Biochemist: The site is mostly loops, crowded with arginine and lysine and offering few hydrophobic side chains. How does a small helical protein grip something so polar and positively charged? The target is a bacterial Ada DNA repair metal-binding domain-containing protein, possibly just one domain of it.

Target sequence: MDEDALYDAFLARDAAHNGTVWAGVTSTGIYCRFTCTARKPLRKNTRFFNSPEAARAAGLRACKRCDPDSA

Starting binder, 93 residues: GKKRLSAAKYSELWDMLMDVAEKVDDDNEELHESLDNLIVILYNAEDITKYGGYSYENYFAESILRAFESVAKKFPEVADPMKDIIDIIKAAQ

The predicted pose of the binder on its target:
């Protein structure tokens, strides 16, 4: 998985990754679906996870705007 | 005294702040990180108020107001965008 390509898709709010990859924002501790309307984080503060459970295990919490735990 | 706003109000302010942050077109990393910190403060303020967990000084309305005013003073370009948020916090005290 190419994280630079994932970051570009995250910036573009590309729905193709919804339900398969989640974006984690380490500066806020919040994880999001790619289509979240919130402003996008700096690249250095962005990680990617293959499940909400993995994001939570890393200490992140669900975004209250995009509700990333919903299908 | 030291008070919190309602959980619903903190949720409203959090959403308003997310809109402000989205509109700030910044290469200014310090501003970006300062707004991220305010996002965390409101996220936590809602949860602490909703679930009745623990009381930290940083999540009283007065302390949150000071955090917002400090960022607005340091980065004047967000003072106007954050004015409604600041006014709501002031009015609820």
């Amino acid at each position: 998985m190419d994280e630079d390509a994932l970051y570009d898709a995250f910036l573009a709010r590309d729905a193709a990754h919804n339900g398969t990859v989640w974006a984690g924002v380490t500066s806020t501790g919040i994880y999001c679906r790619f289509t979240c309307t919130a402003r996008k984080p700096l690249r250095k503060n962005t990680r990617f996870f293959n499940s909400p459970e993995a994001a939570r295990a890393a200490g992140l919490r669900a975004c209250k705007r995009c509700d990333p735990d919903s299908a | 005294g030291k008070k919190r706003l309602s959980a619903a109000k903190y949720s409203e302010l959090w959403d308003m702040l997310m809109d402000v942050a989205e509109k700030v077109d910044d290469d200014n990393e310090e501003l970006h990180e300062s707004l991220d910190n305010l996002i965390v403060i409101l996220y936590n303020a809602e949860d602490i108020t909703k679930y009745g967990g623990y009381s930290y000084e940083n999540y009283f309305a007065e302390s949150i107001l000071r955090a917002f005013e400090s960022v607005a003073k340091k980065f004047p370009e967000v003072a106007d965008p954050m004015k409604d948020i600041i006014d709501i916090i002031k009015a609820a005290q």

Structural biologist: Every structure and outcome here is a computed prediction, unchecked by experiment. The binder starts with two helices against the site. The first meets the target's Arg13, Ala38, Arg39, Lys64 and Arg65, while the second runs from the target's Leu42 and Lys44, past Thr28 and Ile30, to Arg61 and Lys64. Each design is compared with the parent sequence, meaning the best one so far.

Biochemist: Do E22L, D36F and I39L together give the binder better affinity than the parent sequence?

Structural biologist: No, far poorer predicted affinity, with no reliable binding pose. In the parent, binder Glu22 pairs with target Arg13, and binder Asp36 with target Arg39 and Ser27. Hydrophobic replacements cannot make those polar bonds, a plausible cause, though the change at lightly engaged binder Ile39 may contribute too.

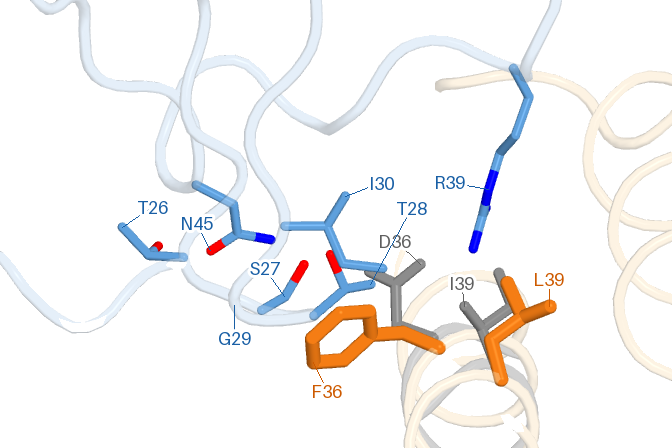
D36F and I39L, overlaid on the earlier pose near target Ser27, Thr28 and Arg39, with old side chains gray, new ones orange and target residues blue. The close-ups each come from a single predicted structure, whose polar contacts are dashed; the text counts only contacts that most of the models share.

Biochemist: How does W14Y fare?

Structural biologist: About equally, in the prediction. Binder Trp14, in the first helix, rests against target Lys64 and Arg65. The smaller tyrosine only grazes that area, at no evident cost in this parent.

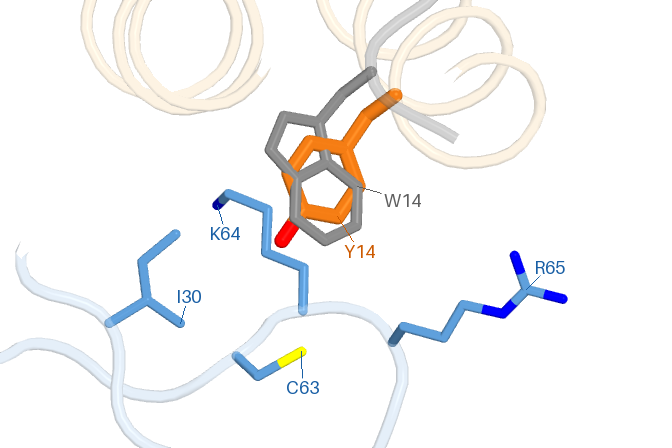
W14Y beside target Ile30, Cys63, Lys64 and Arg65.

Biochemist: Does E33R help, hurt or do neither?

Structural biologist: It is predicted to be neutral. Binder Glu33, in the second helix, only brushes target Leu42, Lys44 and Asn45, and arginine finds no lasting partner. There seems little to lose at this edge.

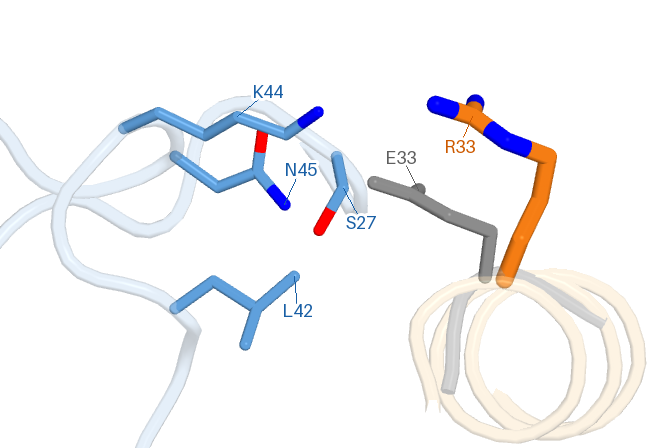
E33R near target Leu42, Lys44 and Asn45.

Biochemist: Is binding diminished with E46R?

Structural biologist: Yes, predicted binding is greatly diminished, and the complex cannot be placed with confidence. Binder Glu46, in the second helix, forms a salt bridge with target Lys64. Arginine would put one positive charge against another, so repulsion is a likely explanation.

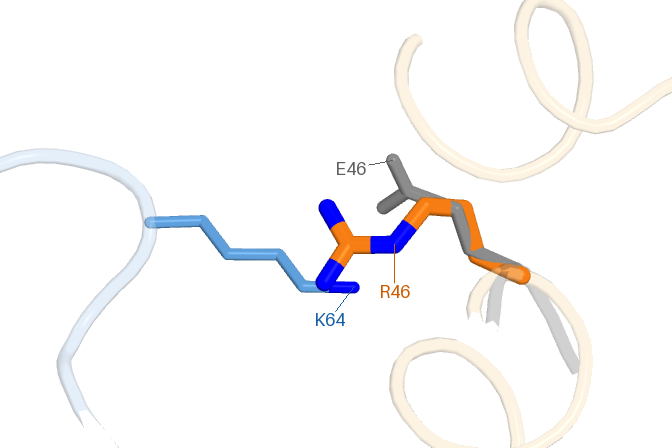
E46R overlaid on the earlier pose beside target Lys64.

Biochemist: Does E22Y improve affinity?

Structural biologist: No, predicted affinity is about equal. Binder Glu22, in the first helix, gives up its salt bridge with target Arg13, but tyrosine hydrogen-bonds to that arginine and lies against both it and target Arg39. The exchange appears even.

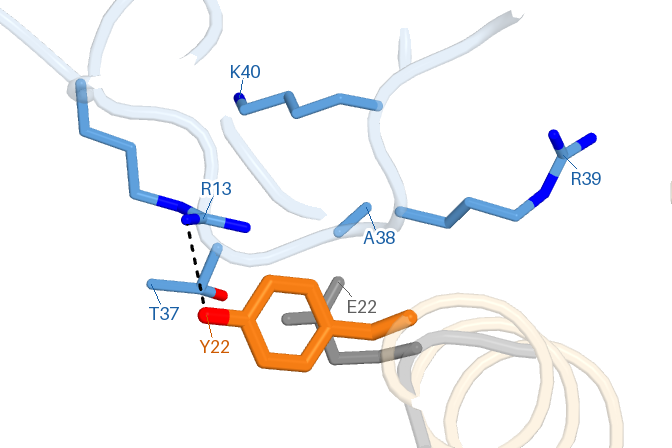
E22Y with target Arg13 and Arg39.

Biochemist: And how does E22D compare?

Structural biologist: It is predicted to fare worse. The shorter acid leaves target Arg13 for a salt bridge with Arg65 and a hydrogen bond to the Arg39 backbone. Elsewhere some contacts form, but binder Met18 loses target Ala38, and binder Asp47 loses its salt bridge with target Lys64. Those losses may outweigh the gains.

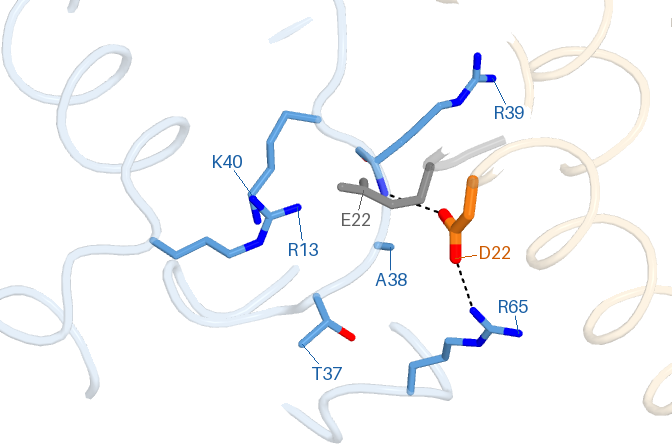
E22D among target Arg13, Arg39 and Arg65.

Biochemist: How would you rate E46N?

Structural biologist: Neutral, as modelled. Asparagine stays against target Lys64, replacing the salt bridge with a hydrogen bond. Taken with E46R, this suggests that binder position 46 can do without a negative charge but tolerates a long, positive side chain poorly.

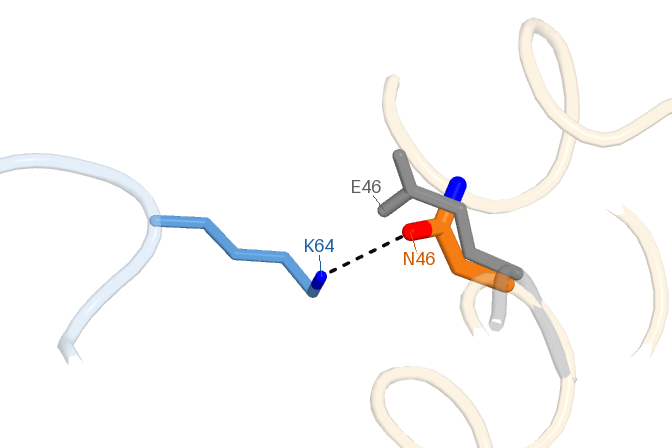
E46N beside target Lys64.

Biochemist: Does D15Y weaken binding?

Structural biologist: No, predicted binding is undiminished. Binder Asp15, in the first helix, forms a salt bridge with target Arg65. Tyrosine instead leans on target Lys64 and hydrogen-bonds to its backbone. Binder Glu22 switches from target Arg13 to Arg65, perhaps compensating.

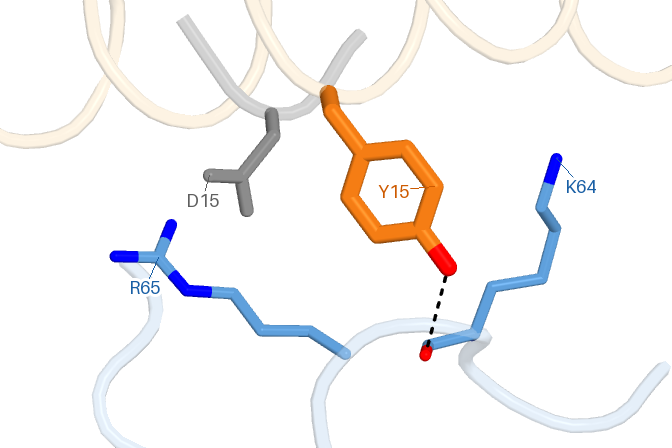
D15Y beside target Lys64 and Arg65.

Biochemist: Does D15H give better affinity?

Structural biologist: Yes, better predicted affinity. Histidine trades the aspartate's bonds to target Arg65 for close contact with both Lys64 and Arg65, while binder Met18 shifts from target Ala38 to Arg65. Long basic side chains offer carbon surface as well as charge, and this compact ring may fit it better than tyrosine does. D15H joins the parent sequence.

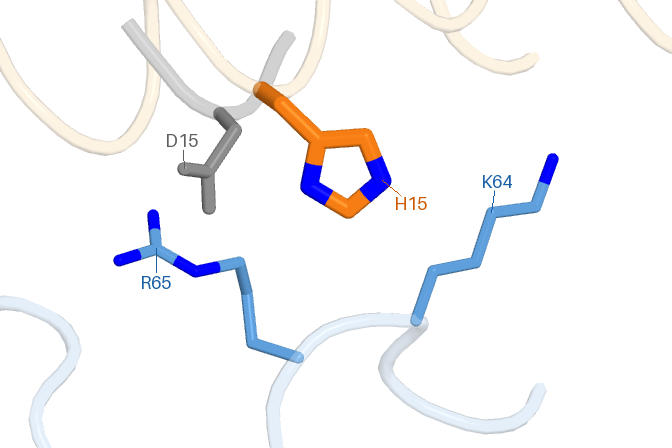
D15H next to target Lys64 and Arg65.

Biochemist: How does V40A do against that new parent?

Structural biologist: It is predicted to fare better. Valine and alanine at this second-helix position both touch target Thr28, and binder Asp47 loses its salt bridge with target Lys64, so the contacts do not explain the gain. Possibly the smaller, helix-favoring alanine seats more easily. V40A is carried forward.

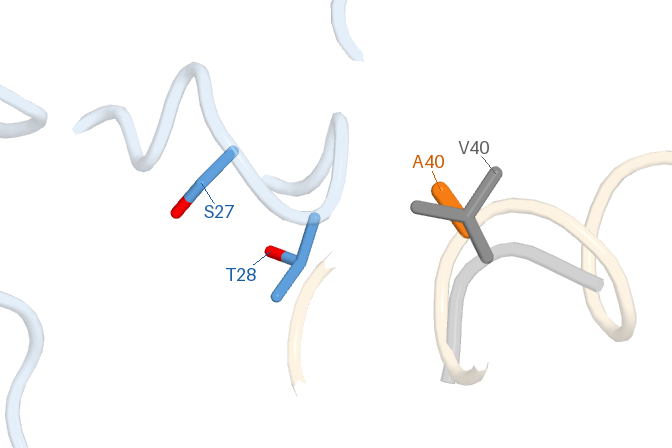
V40A beside target Ser27 and Thr28.

Biochemist: Do E22D, N44D and K83R together help or hurt?

Structural biologist: They help, according to the prediction. Binder Asp22 keeps the salt bridge to target Arg65 that glutamate makes in this parent, and adds a hydrogen bond to the target's Arg39 backbone. Binder Asp44 turns a hydrogen bond with target Arg61 into a salt bridge, as binder Asp47 loses its own to that arginine. Binder position 83, in the fourth helix, has no steady partner on the target either way.

Since E22D alone scores worse in the starting binder, either the new background or its companions presumably matter. No single substitution can take the credit, and all three enter the parent sequence.

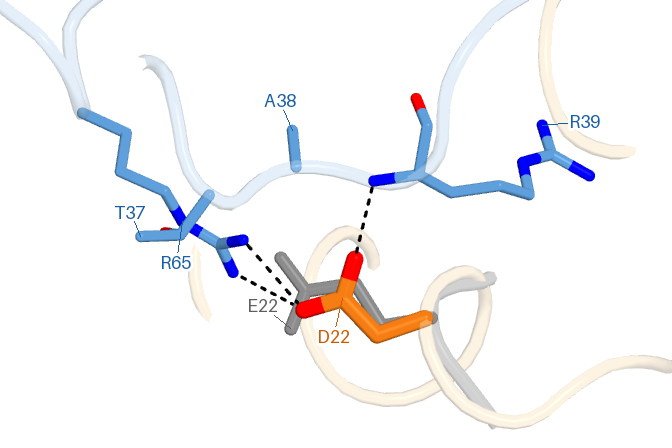
E22D with target Ala38, Arg39 and Arg65.

Biochemist: Is binding reduced with Y43H?

Structural biologist: Yes, predicted binding is reduced. Binder Tyr43, in the second helix, lies among target Ile30, Arg61, Ala62 and Lys64 and hydrogen-bonds to the Ala62 backbone. Histidine keeps the other neighbors but loses Ala62, and binder Lys50 comes close to the like-charged target Lys64. The smaller ring probably fills this spot less well.

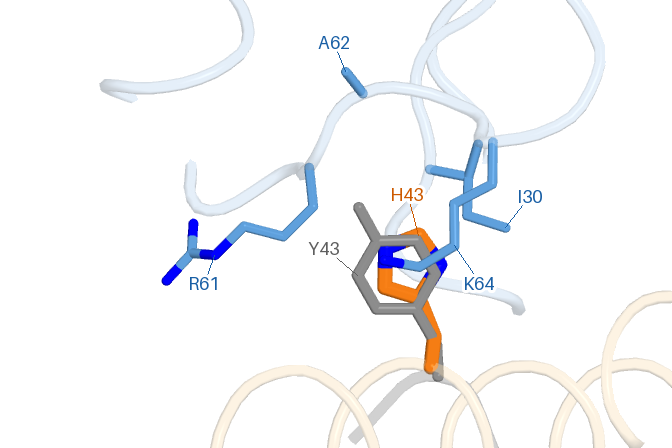
Y43H among target Ile30, Arg61, Ala62 and Lys64.

Biochemist: Does W14Y improve affinity in the current parent?

Structural biologist: No, predicted affinity is poorer. Binder Trp14 now spans target Ile30, Lys64 and Arg65, and tyrosine retains only Lys64. The substitution is neutral in the starting binder, so the larger ring seems to matter more once it also reaches Ile30.

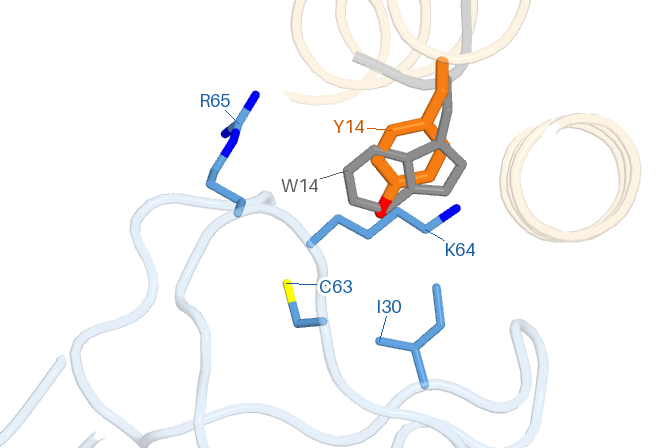
W14Y near target Ile30, Lys64 and Arg65.

Biochemist: How does K3H fare?

Structural biologist: About equally, as computed. This position lies in a loop near the binder's amino terminus, where neither lysine nor histidine engages the target steadily.

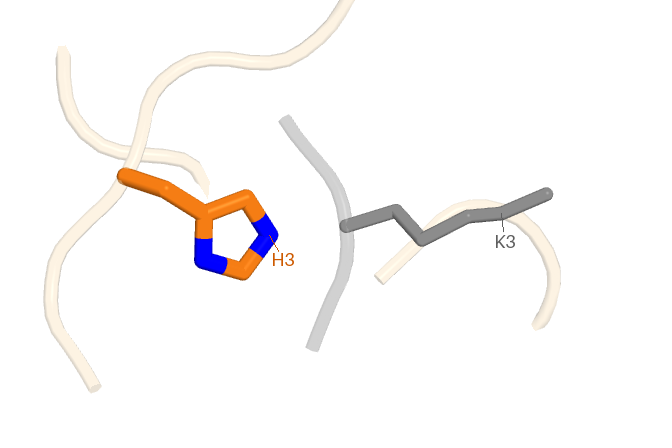
K3H with the old binder overlaid on the new pose and no target residue near enough to draw.

Biochemist: How do you rate W14Y, H32M and Y43H combined?

Structural biologist: They are predicted to hurt. Binder Tyr14 again loses target Ile30 and Arg65, and binder Met32 loses the histidine's contacts with target Pro41 and the Lys40 backbone. Binder His43 does hydrogen-bond to the target's Ala62 backbone here, but lacks tyrosine's close fit against that residue. W14Y and Y43H each hurt this parent alone, so they could account for the decline.

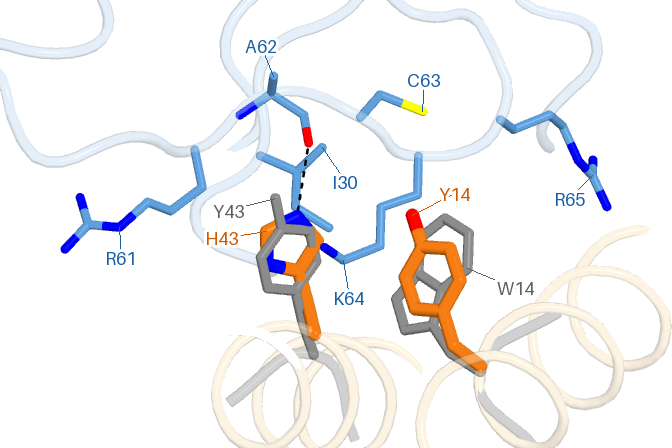
Y43H and W14Y around target Ile30, Ala62, Lys64 and Arg65.

Biochemist: Is binding diminished with H32M alone?

Structural biologist: No, it is undiminished in the prediction. Methionine at this second-helix position still lies against target Arg39 and Leu42, while giving up Pro41 and the hydrogen bond to the Lys40 backbone. Covering that surface may matter more than making the bond. The parent keeps His32.

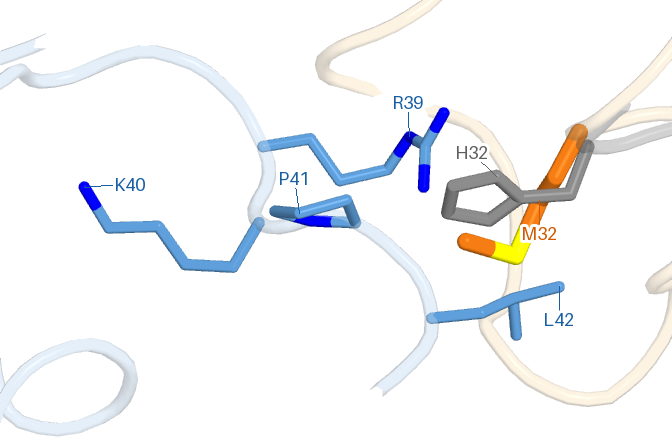
H32M alongside target Arg39, Lys40, Pro41 and Leu42.

Biochemist: Do M18K, D19N and I39V give better affinity?

Structural biologist: No, predicted affinity is far poorer, and no dependable pose emerges. In the parent, binder Met18 rests against target Arg65 and binder Asp19 pairs with its charge. Adding a positive charge there while removing a negative one is probably unfavorable. Shortening binder Ile39 may also loosen its contact with target Thr28, and these effects cannot be separated.

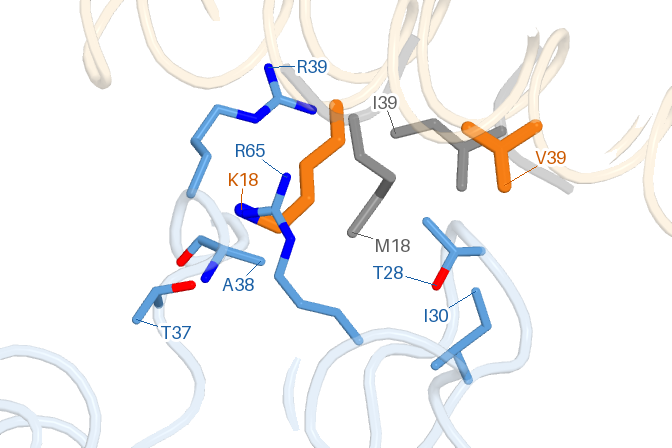
M18K and I39V overlaid on the earlier pose near target Thr28, Arg39 and Arg65.

Biochemist: How does the design with E29Y, D36E and N37Y fare?

Structural biologist: Far worse in the prediction, with no trustworthy arrangement of the complex. Tyrosine cannot keep binder Glu29's salt bridge to target Lys44. Glutamate may be too long to reproduce binder Asp36's bonds to target Ser27 and Arg39, and a ring replacing binder Asn37, which just skims target Ser27, could crowd that loop. Any of these might be responsible.

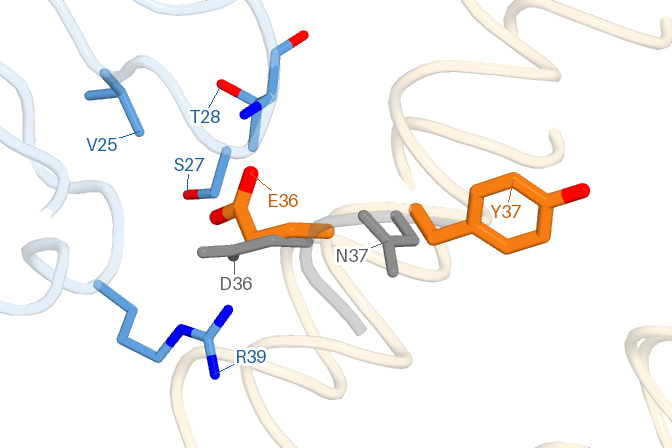
D36E and N37Y overlaid on the earlier pose near target Ser27, Thr28 and Arg39.

Biochemist: Does E33L help, hurt or do neither?

Structural biologist: It is predicted to be neutral. In this parent, binder Glu33 touches target Leu42, forms a salt bridge with Lys44 and hydrogen-bonds to Asn45. Leucine keeps only Leu42, while binder His32 regains a backbone hydrogen bond with target Arg39. As with E33R, the position appears permissive.

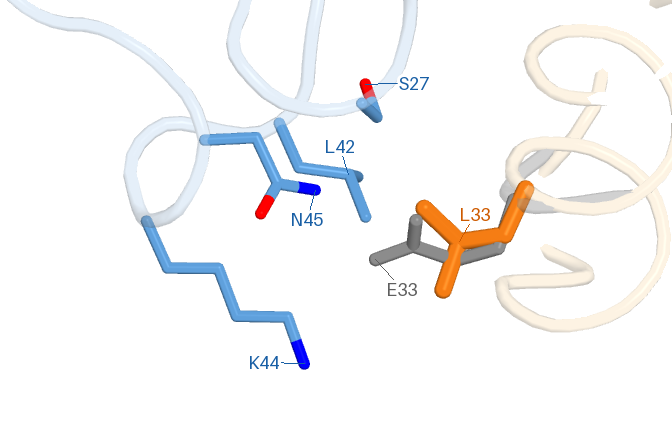
E33L beside target Leu42, Lys44 and Asn45.

Biochemist: Which design comes out best overall?

Structural biologist: The one carrying D15H, E22D, V40A, N44D and K83R. It is predicted to bind far better than the starting binder, and its interface is modelled with confidence.

Final sequence: GKKRLSAAKYSELWHMLMDVADKVDDDNEELHESLDNLIAILYDAEDITKYGGYSYENYFAESILRAFESVAKKFPEVADPMRDIIDIIKAAQ

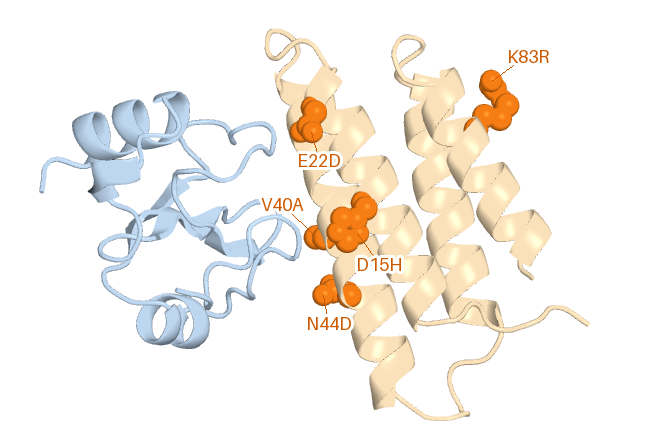
The whole final complex, with the target pale blue, the binder pale orange and side chains that differ from the start as orange spheres.

Biochemist: So what does this target want from a binder?

Structural biologist: The predictions favor large aromatic side chains surrounded by well-placed acids. Binder Trp14 and Tyr43 both cover target Ile30 and Lys64, and smaller rings at either position do worse in the improved binder. Around target Arg65, the favored design has Met18 for surface contact and Asp19 and Asp22 for charge. Histidine is preferred at binder position 15, as is a small alanine at 40, beside target Thr28.

Along the second helix, binder Glu29 pairs with target Lys44, Asp36 with Arg39, Asp44 with Arg61 and Glu46 with Lys64. The first three change only in combinations, so their individual worth is uncertain, while position 46 also accepts neutral asparagine. Binder position 32 takes histidine or methionine against target Arg39 and Leu42, and positions 3 and 33 appear tolerant.

The predictions argue against a positive charge facing target Lys64 and, less directly, Arg65. They also urge caution with Asp36 and Ile39, since every design altering either fares far worse. And because W14Y and E22D each give different outcomes in different company, a substitution is best judged within the sequence that will carry it.